Computed binding of a 92-residue minibinder to tetratricopeptide repeat protein 38

The target was tetratricopeptide repeat protein 38 from Clupeocephala, in a sequence that may be only one domain of the protein.

Target sequence: MIASSFRDCQAWKDEALPLSTSSNEASKLYDAILTQYVKWRNDETLGGIEGCISAIQTADPNFVMGHVISTGLELVATTSSPRLDERLASAVRRTVELASSQDISPREKLHVRAVELFSHGNCWFIFHALC

Starting binder sequence: GASAIEAMAEAFEEVAKELPDEDYAKLERLIGFLLLVAQSFPSDEFNDLVDEALDDDDDDDDDDEFSPEMRELIRSFLERVKELLDDDDDDD

Predicted starting complex, target first:
């Protein structure tokens, strides 16, 4: 259902940014979430960022980067510490555990590590992701 | 050249130096996550998306959830980081 202009699995791979999912729908939804975030604008025809997050979990509940983006956006939106929010802490833990159980790319591992570090208040997780 | 962390820290402090603590922390989180997201785009595509987000006219009602000042801060940060990292000073 998602627009063909977003990157499917092969398109991500063609740019040397492979995603660890076999679901073209999940890959396109991930692209749509990132695009809306960079533009600072929800696209209501896609159900906004939240609608795309819900759809990505349905399309591939084991897609690590789906969990990374969902958890990361919750961390960005909250003003409270993950230690005081058990749902956020649980989401971070699930993301890390799911990543450990799969053979994902080095870039995806760095994103998981960045989210984990961000959850501990380390605002300079950018260094780890860029390296 | 300066390390990427030093460049980002310098740019952020320049942009955020007068913000209240809550706004400072919020901007820090937004920018940090934006730069993580940037790794998922070719650099020219990312720059085009940022330009679209920052240079959209204000004709639309409400513009978005971000104030024009917050958008300018984010743009200033990104331009400063590119300047610090895109360098002729480090060529050898």
């Amino acid at each position: 259902m998602i627009a063909s202009s977003f990157r499917d699995c092969q398109a991500w791979k063609d740019e040397a940014l492979p995603l660890s999912t076999s679901s073209n729908e999940a890959s396109k939804l991930y692209d749509a979430i990132l695009t809306q975030y960079v533009k600072w604008r929800n696209d209501e025809t896609l159900g906004g960022i939240e609608g795309c997050i819900s759809a990505i979990q349905t399309a591939d509940p084991n897609f690590v980067m789906g969990h990374v983006i969902s958890t990361g956006l919750e961390l960005v939106a909250t003003t409270s510490s993950p230690r005081l929010d058990e749902r956020l802490a649980s989401a971070v833990r699930r993301t890390v555990e799911l990543a450990s159980s799969q053979d994902i790319s080095p870039r995806e591992k760095l994103h998981v590590r960045a989210v984990e570090l961000f959850s501990h208040g380390n605002c300079w997780f950018i260094f780890h992701a860029l390296c | 050249g300066a390390s990427a962390i030093e460049a980002m820290a310098e740019a952020f402090e320049e942009v955020a130096k007068e913000l209240p603590d809550e706004d400072y922390a919020k901007l820090e989180r937004l920018i940090g996550f934006l730069l993580l997201v940037a790794q998922s785009f070719p650099s020219d595509e990312f720059n085009d998306l940022v330009d679209e987000a920052l240079d959209d006219d204000d004709d639309d009602d409400d513009d978005d959830e971000f104030s024009p000042e917050m958008r300018e801060l984010i743009r200033s940060f990104l331009e400063r980081v590119k300047e610090l990292l895109d360098d002729d000073d480090d060529d050898d």

All structures here are models, and every change in binding is a computed prediction; nothing was measured.

The first mutant combined two swaps in the binder, Ala9 to Val and Ser40 to Glu. In simulations of the complex, it was predicted to bind more favorably than the starting design, and it became the incumbent. Ser40, on helix 2, had packed against the target's Trp12, with its backbone hydrogen-bonded to Arg7. Glu40 kept both contacts and added a salt bridge with Arg107, hydrogen bonds with Tyr30 and His111, and packing on Tyr30 and Leu34. Val9, on helix 1, reached Phe125, where Ala9 had no steady partner. The negative charge opposite Arg107 probably helped, although the two swaps were not separated.

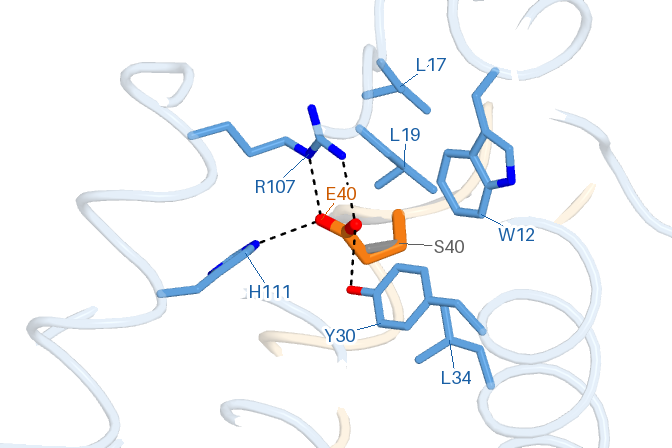
Close-up of Ser40 to Glu, with the old side chain in gray, the new one in orange and the target's Trp12, Leu17, Leu19, Tyr30, Leu34, Arg107 and His111 in blue. Throughout, dashed lines are the polar contacts of just the one model drawn; the discussion ignores those that don't recur across predictions.

The second mutant carried Glu40 to Thr and Val50 to Ile. Together they were predicted to decrease affinity for the target by a large margin, and the incumbent stayed. The model gave no reliable placement of this mutant, so its new contacts cannot be described. In the incumbent, Glu40 held the salt bridge with Arg107, while Val50, on helix 3, only grazed Val38. Thr is shorter and uncharged and could not replace that salt bridge, which may account for part of the loss.

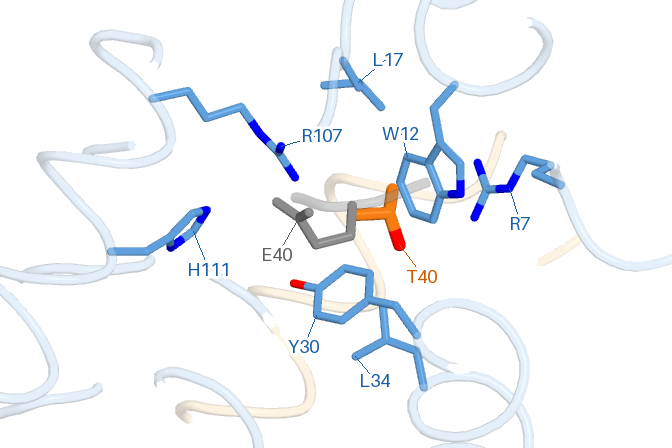
Close-up of Glu40 to Thr, with the target's Arg7, Trp12, Leu17, Tyr30, Leu34, Arg107 and His111.

The next mutant paired Glu40 to Lys with Leu78 to Lys. The predicted outcome for engagement of the target was a large loss, and the incumbent was kept. The binder settled in a different pose. Lys40 formed a salt bridge with the target's Asp31 and a hydrogen bond with Thr35, but it also sat close to Arg7, a like charge, and the contacts with Arg107, Tyr30 and His111 were gone. Leu78, on helix 4, had barely met Trp40, and Lys78 found no steady partner. Reversing the charge at position 40 is a plausible contributor, since this part of the target presents Arg7 and Arg107.

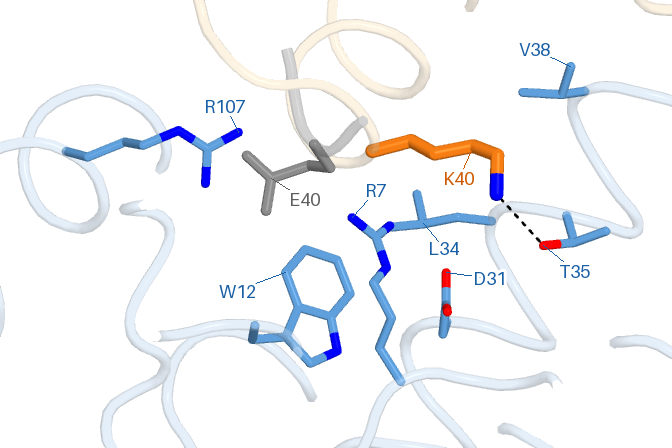
Close-up of Glu40 to Lys, with the target's Arg7, Trp12, Asp31, Leu34, Thr35, Val38 and Arg107.

Phe33 to Leu and Ile74 to Tyr came next. The pair was predicted to render the binder stickier toward the target, and this mutant became the incumbent. Leu33, on helix 2, packed on the same residues as Phe33 had: Tyr37, Ile69, Gly72, Leu73 and Val76. On helix 4, Ile74 had packed on Trp40; Tyr74 kept that contact and added a side-chain hydrogen bond to the backbone of Val38. Tyr offers both an aromatic ring and a polar group, which may explain the gain, but the swaps were not tested apart.

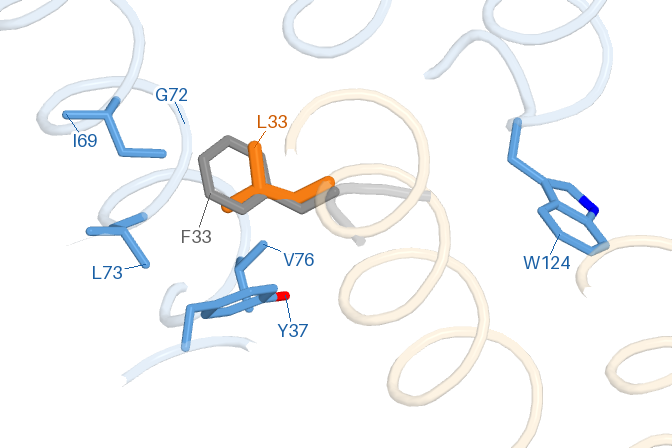
Close-up of Phe33 to Leu, with the target's Tyr37, Ile69, Gly72, Leu73, Val76 and Trp124.

Another mutant combined Glu45 to Ala with Phe66 to Leu. Expected effect on affinity: about none, so the incumbent was retained. Glu45, on helix 3, had sat near the target's Glu15, a like charge, and Ala45 made no steady contact. Leu66, in the loop before helix 4, packed on Trp40 just as Phe66 had. One nonpolar side chain apparently served about as well as the other there, though opposing small effects from the two swaps cannot be excluded.

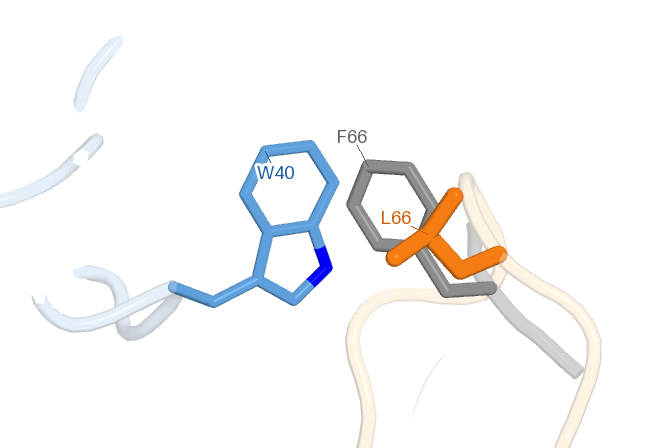
Close-up of Phe66 to Leu, with the target's Trp40.

Leu35 to Ala was then combined with Phe66 to Tyr. In simulations of the complex, this mutant was predicted to bind about as favorably as the incumbent, which stayed in place. Leu35, on helix 2, had packed on Trp124; the smaller Ala35 packed on Phe127 instead. Tyr66 kept the contact with Trp40. Elsewhere, Gln39 gained packing on Leu130 and Leu33 lost Ile69. The retained nonpolar and aromatic contacts are consistent with the small net change.

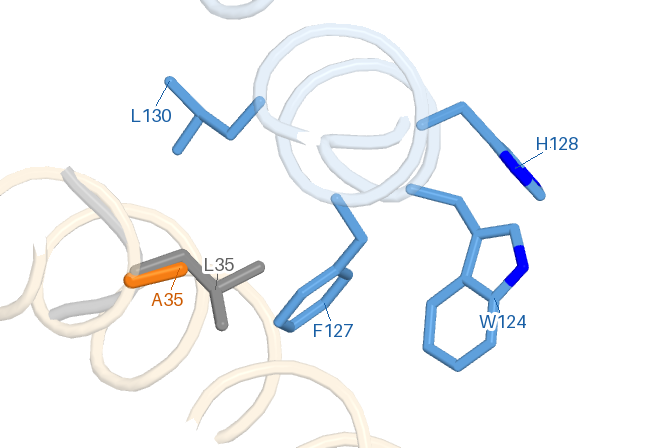
Close-up of Leu35 to Ala, with the target's Trp124, Phe127, His128 and Leu130.

Gln39 to Asn and Glu65 to Ala followed. Introducing both was predicted to leave affinity for the target about unchanged, and the incumbent remained. Asn39, one carbon shorter but still an amide, packed on His111 as Gln39 had. Glu65, in the loop, had no steady partner, and Ala65 only brushed Trp40. Nearby, Asp58 gained a salt bridge with Arg41, while Arg71 lost its hydrogen bond to the backbone of Trp40. The similar chemistry of Gln and Asn fits the flat result.

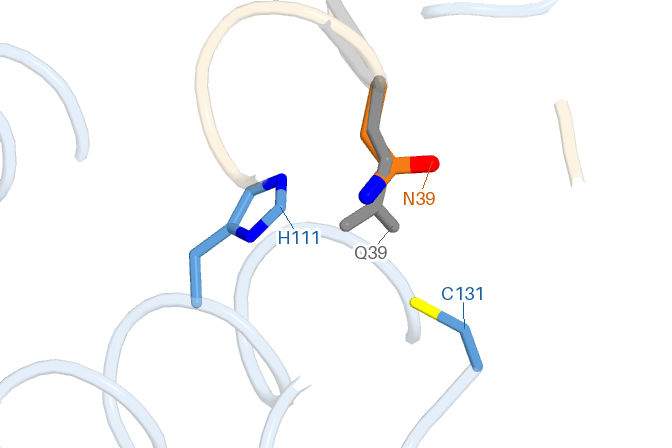
Close-up of Gln39 to Asn, with the target's His111 and Cys131.

Glu40 to Lys was tried again, this time with Leu49 to Asp. The predicted outcome for engagement was a large loss, and the incumbent was unchanged. No trustworthy pose emerged. In the incumbent, Glu40 paired with Arg107, and Leu49, on helix 3, packed on Val38. The swaps put a positive charge where a negative one had faced Arg107, and a charged side chain where a nonpolar one had met Val38. Either could plausibly hurt, and the result cannot divide the blame.

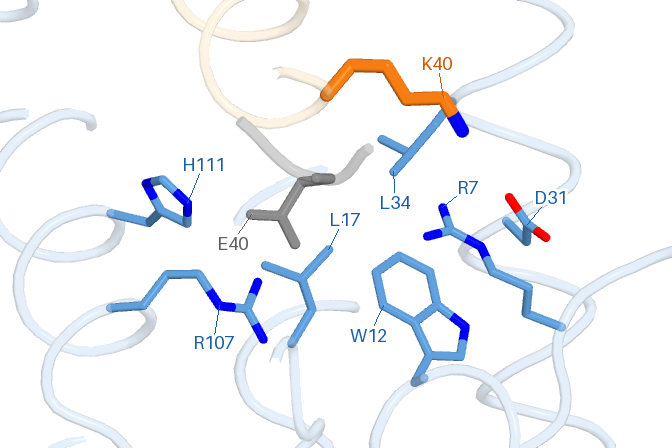
Close-up of Glu40 to Lys, with the mutant laid onto the earlier design's pose and the target's Arg7, Trp12, Leu17, Asp31, Leu34, Arg107 and His111 drawn.

The following mutant had Phe41 to Trp and Leu78 to Val. It was predicted to be less sticky toward the target, and the incumbent held. Phe41, in the loop after helix 2, had packed on Arg7 and Leu34. Trp41 kept both and added Thr35 and Val38. Leu78 had only grazed Val38, and Val78 made no steady contact. The listed contacts do not explain the loss: the larger ring touched more of the target, yet the pair was expected to bind worse.

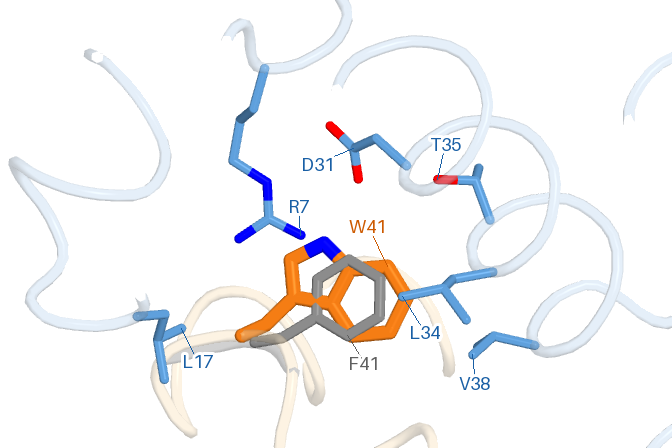
Close-up of Phe41 to Trp, with the target's Arg7, Leu17, Asp31, Leu34, Thr35 and Val38.

Glu40 to Arg was paired with Phe46 to Ile. Expected effect on affinity: strongly detrimental, so the incumbent was kept. Again the model placed the binder without confidence. Glu40 had bridged to Arg107, and Phe46, on helix 3, had packed on Val38. As with Lys, a positive charge at position 40 would be expected to repel Arg107, but the contribution of Ile46 remains unknown.

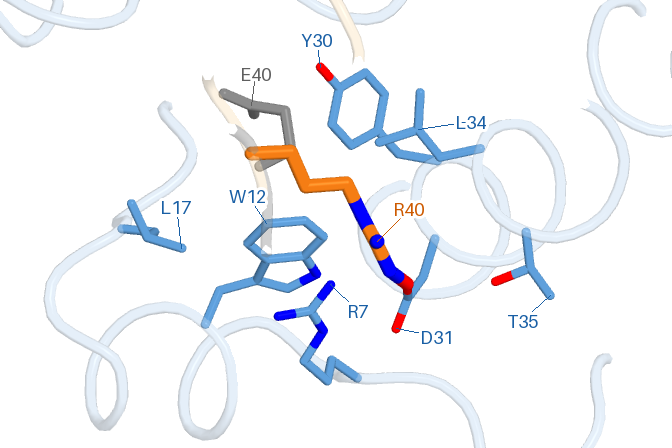
Close-up of Glu40 to Arg, with the target's Arg7, Trp12, Leu17, Tyr30, Asp31, Leu34 and Thr35.

Two swaps on helix 2, Glu28 to Val and Ile31 to Val, were made together. In simulations of the complex, the mutant was predicted to bind about as favorably as the incumbent, which was retained. Glu28 had packed on Cys123 and Trp124, whereas Val28 only skimmed Cys123 and Phe127. Ile31 had packed on Trp124, and Val31 moved to Phe127. Leu35 also exchanged Trp124 for Phe127. Nonpolar contact with one neighboring aromatic residue may have compensated for losing the other.

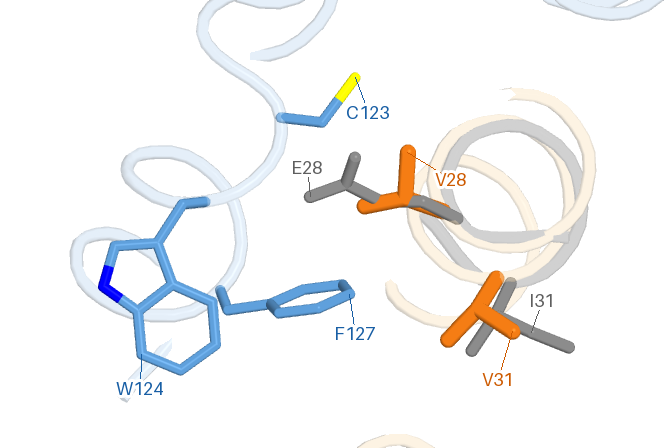
Close-up of Glu28 to Val and Ile31 to Val, with the target's Cys123, Trp124 and Phe127.

Glu40 to Ser and Tyr74 to Ile restored the starting residues at both positions. Introducing them was predicted to decrease affinity for the target, and the incumbent stayed. Ser40 kept its backbone hydrogen bond to Arg7 and its packing on Trp12, but lost the salt bridge with Arg107 and the contacts with Tyr30, Leu34 and His111. Ile74 still packed on Trp40 without the hydrogen bond to Val38. The lost polar contacts offer a likely explanation, shared between the two positions.

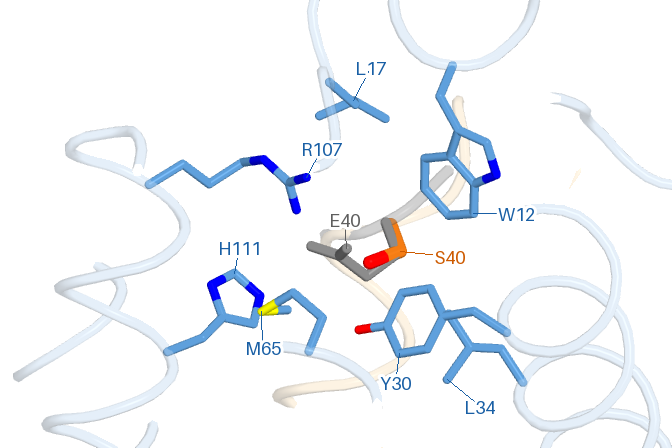
Close-up of Glu40 to Ser, with the target's Trp12, Leu17, Tyr30, Leu34, Met65, Arg107 and His111.

Ile31 to Leu and Tyr74 to Arg were combined next. The predicted outcome for engagement was a large loss, leaving the incumbent in place. Arg74 kept both the packing on Trp40 and the side-chain hydrogen bond to the backbone of Val38. Leu31, however, had no steady contact where Ile31 had packed on Trp124, and Arg71 lost its hydrogen bond to the backbone of Trp40. These losses seem modest beside the size of the predicted drop, which the contacts do not fully explain.

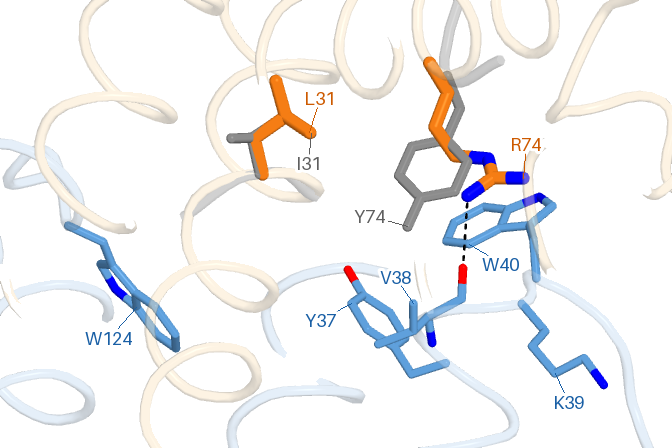
Close-up of Tyr74 to Arg and Ile31 to Leu, with the target's Tyr37, Val38, Lys39, Trp40 and Trp124.

Ile5 to Tyr was joined with Phe46 to Ala. The mutant was predicted to be far less sticky toward the target, and the incumbent was kept. Ile5, on helix 1, had packed on His128; Tyr5 only skimmed a patch from Ile126 to Cys131. Ala46 lost the packing of Phe46 on Val38, and Leu49 lost that residue too. Shrinking Phe46 to Ala probably removed useful nonpolar contact, but Tyr5 may share responsibility.

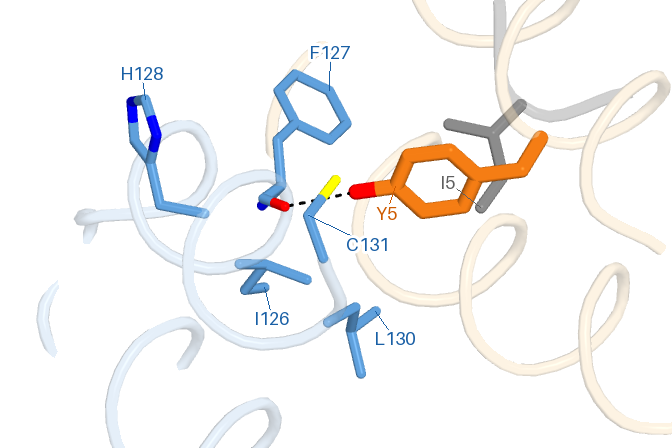
Close-up of Ile5 to Tyr, with the target's Ile126, Phe127, His128, Leu130 and Cys131.

Leu35 to Tyr was tested with Val50 to Tyr. Expected effect on affinity: strongly detrimental, and the incumbent remained. Tyr35 packed on Phe127 and Leu130 in place of Trp124, while Tyr50 grazed Val38 as Val50 had. Leu33 lost Ile69. Because the small Ala35 had appeared in a mutant with little predicted change, the bulk of Tyr35 may be the problem, although Tyr50 could also contribute.

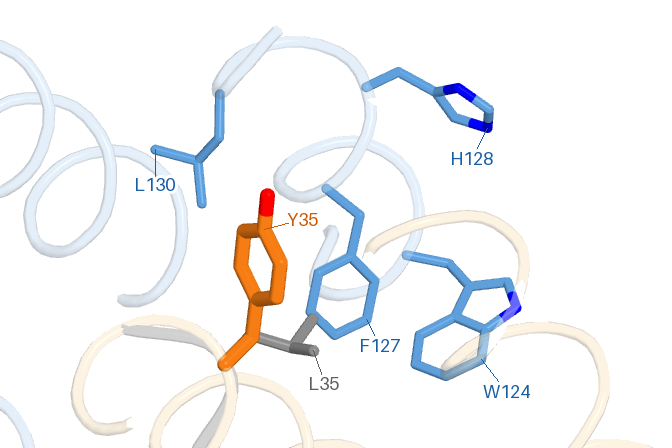
Close-up of Leu35 to Tyr, with the target's Trp124, Phe127, His128 and Leu130.

Leu30 to Ile and Gly32 to Arg formed the last mutant. Introducing them was predicted to increase affinity for the target, so this mutant replaced the incumbent. Ile30 kept its backbone hydrogen bond to Tyr37 and its packing on Trp40, but lost Val76. Gly32 had barely met Trp124. Arg32 packed on Phe118, Trp124 and Phe127, and its side chain hydrogen-bonded to the backbone of Asn122. Arg32's long, polar side chain probably supplied the benefit, though Ile30 was not tested separately.

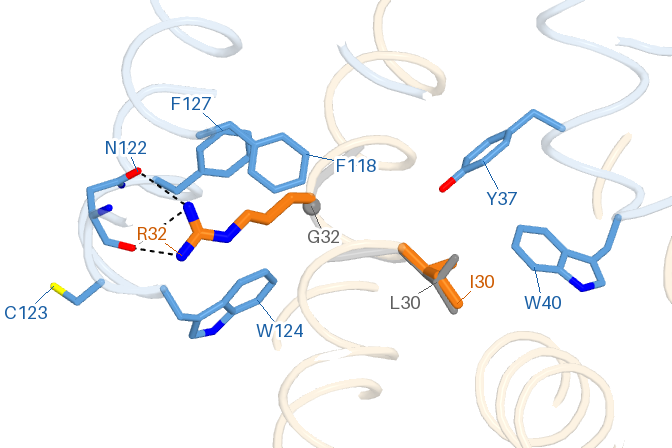
Close-up of Gly32 to Arg and Leu30 to Ile, with the target's Tyr37, Trp40, Phe118, Asn122, Cys123, Trp124 and Phe127.

This last mutant was the overall best, with predicted binding far better than that of the starting design. It carried Val9, Ile30, Arg32, Leu33, Glu40 and Tyr74.

Final binder sequence: GASAIEAMVEAFEEVAKELPDEDYAKLERIIRLLLLVAQEFPSDEFNDLVDEALDDDDDDDDDDEFSPEMRELYRSFLERVKELLDDDDDDD

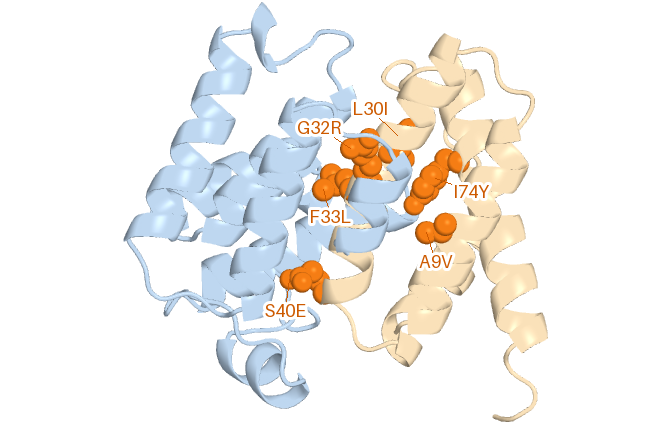
The whole final complex, with the target in pale blue, the binder in pale orange and the side chains that differ from the start as orange spheres.

For this target, the predictions favor a binder whose helix 2 carries much of the interface. Position 40 most consistently favored Glu, beside Arg107, Tyr30 and His111: every mutant replacing it with Ser, Thr, Lys or Arg was predicted to bind worse, though each carried a second swap. Positive charge there is best avoided. Position 32 favored a long side chain able to pack among Phe118, Trp124 and Phe127 and hydrogen-bond to the backbone of Asn122; Arg met that need. Position 33 accepted Leu in a nonpolar pocket, and position 35 seemed to tolerate Leu or Ala better than Tyr.

On helix 4, Tyr74 suited Trp40 and the backbone of Val38, while Ile and Arg appeared only in weaker predicted mutants. Position 66 needed a nonpolar or aromatic side chain against Trp40, with little to choose among Phe, Leu and Tyr. On helix 3, keeping Phe46 and Leu49 against Val38 is the cautious choice, because mutants altering either fared much worse, always with another swap present. Acidic Glu52, Asp56 and Asp60 met the target's Lys39 and Arg41 in the final model; they were never varied, so their value remains an inference from charge.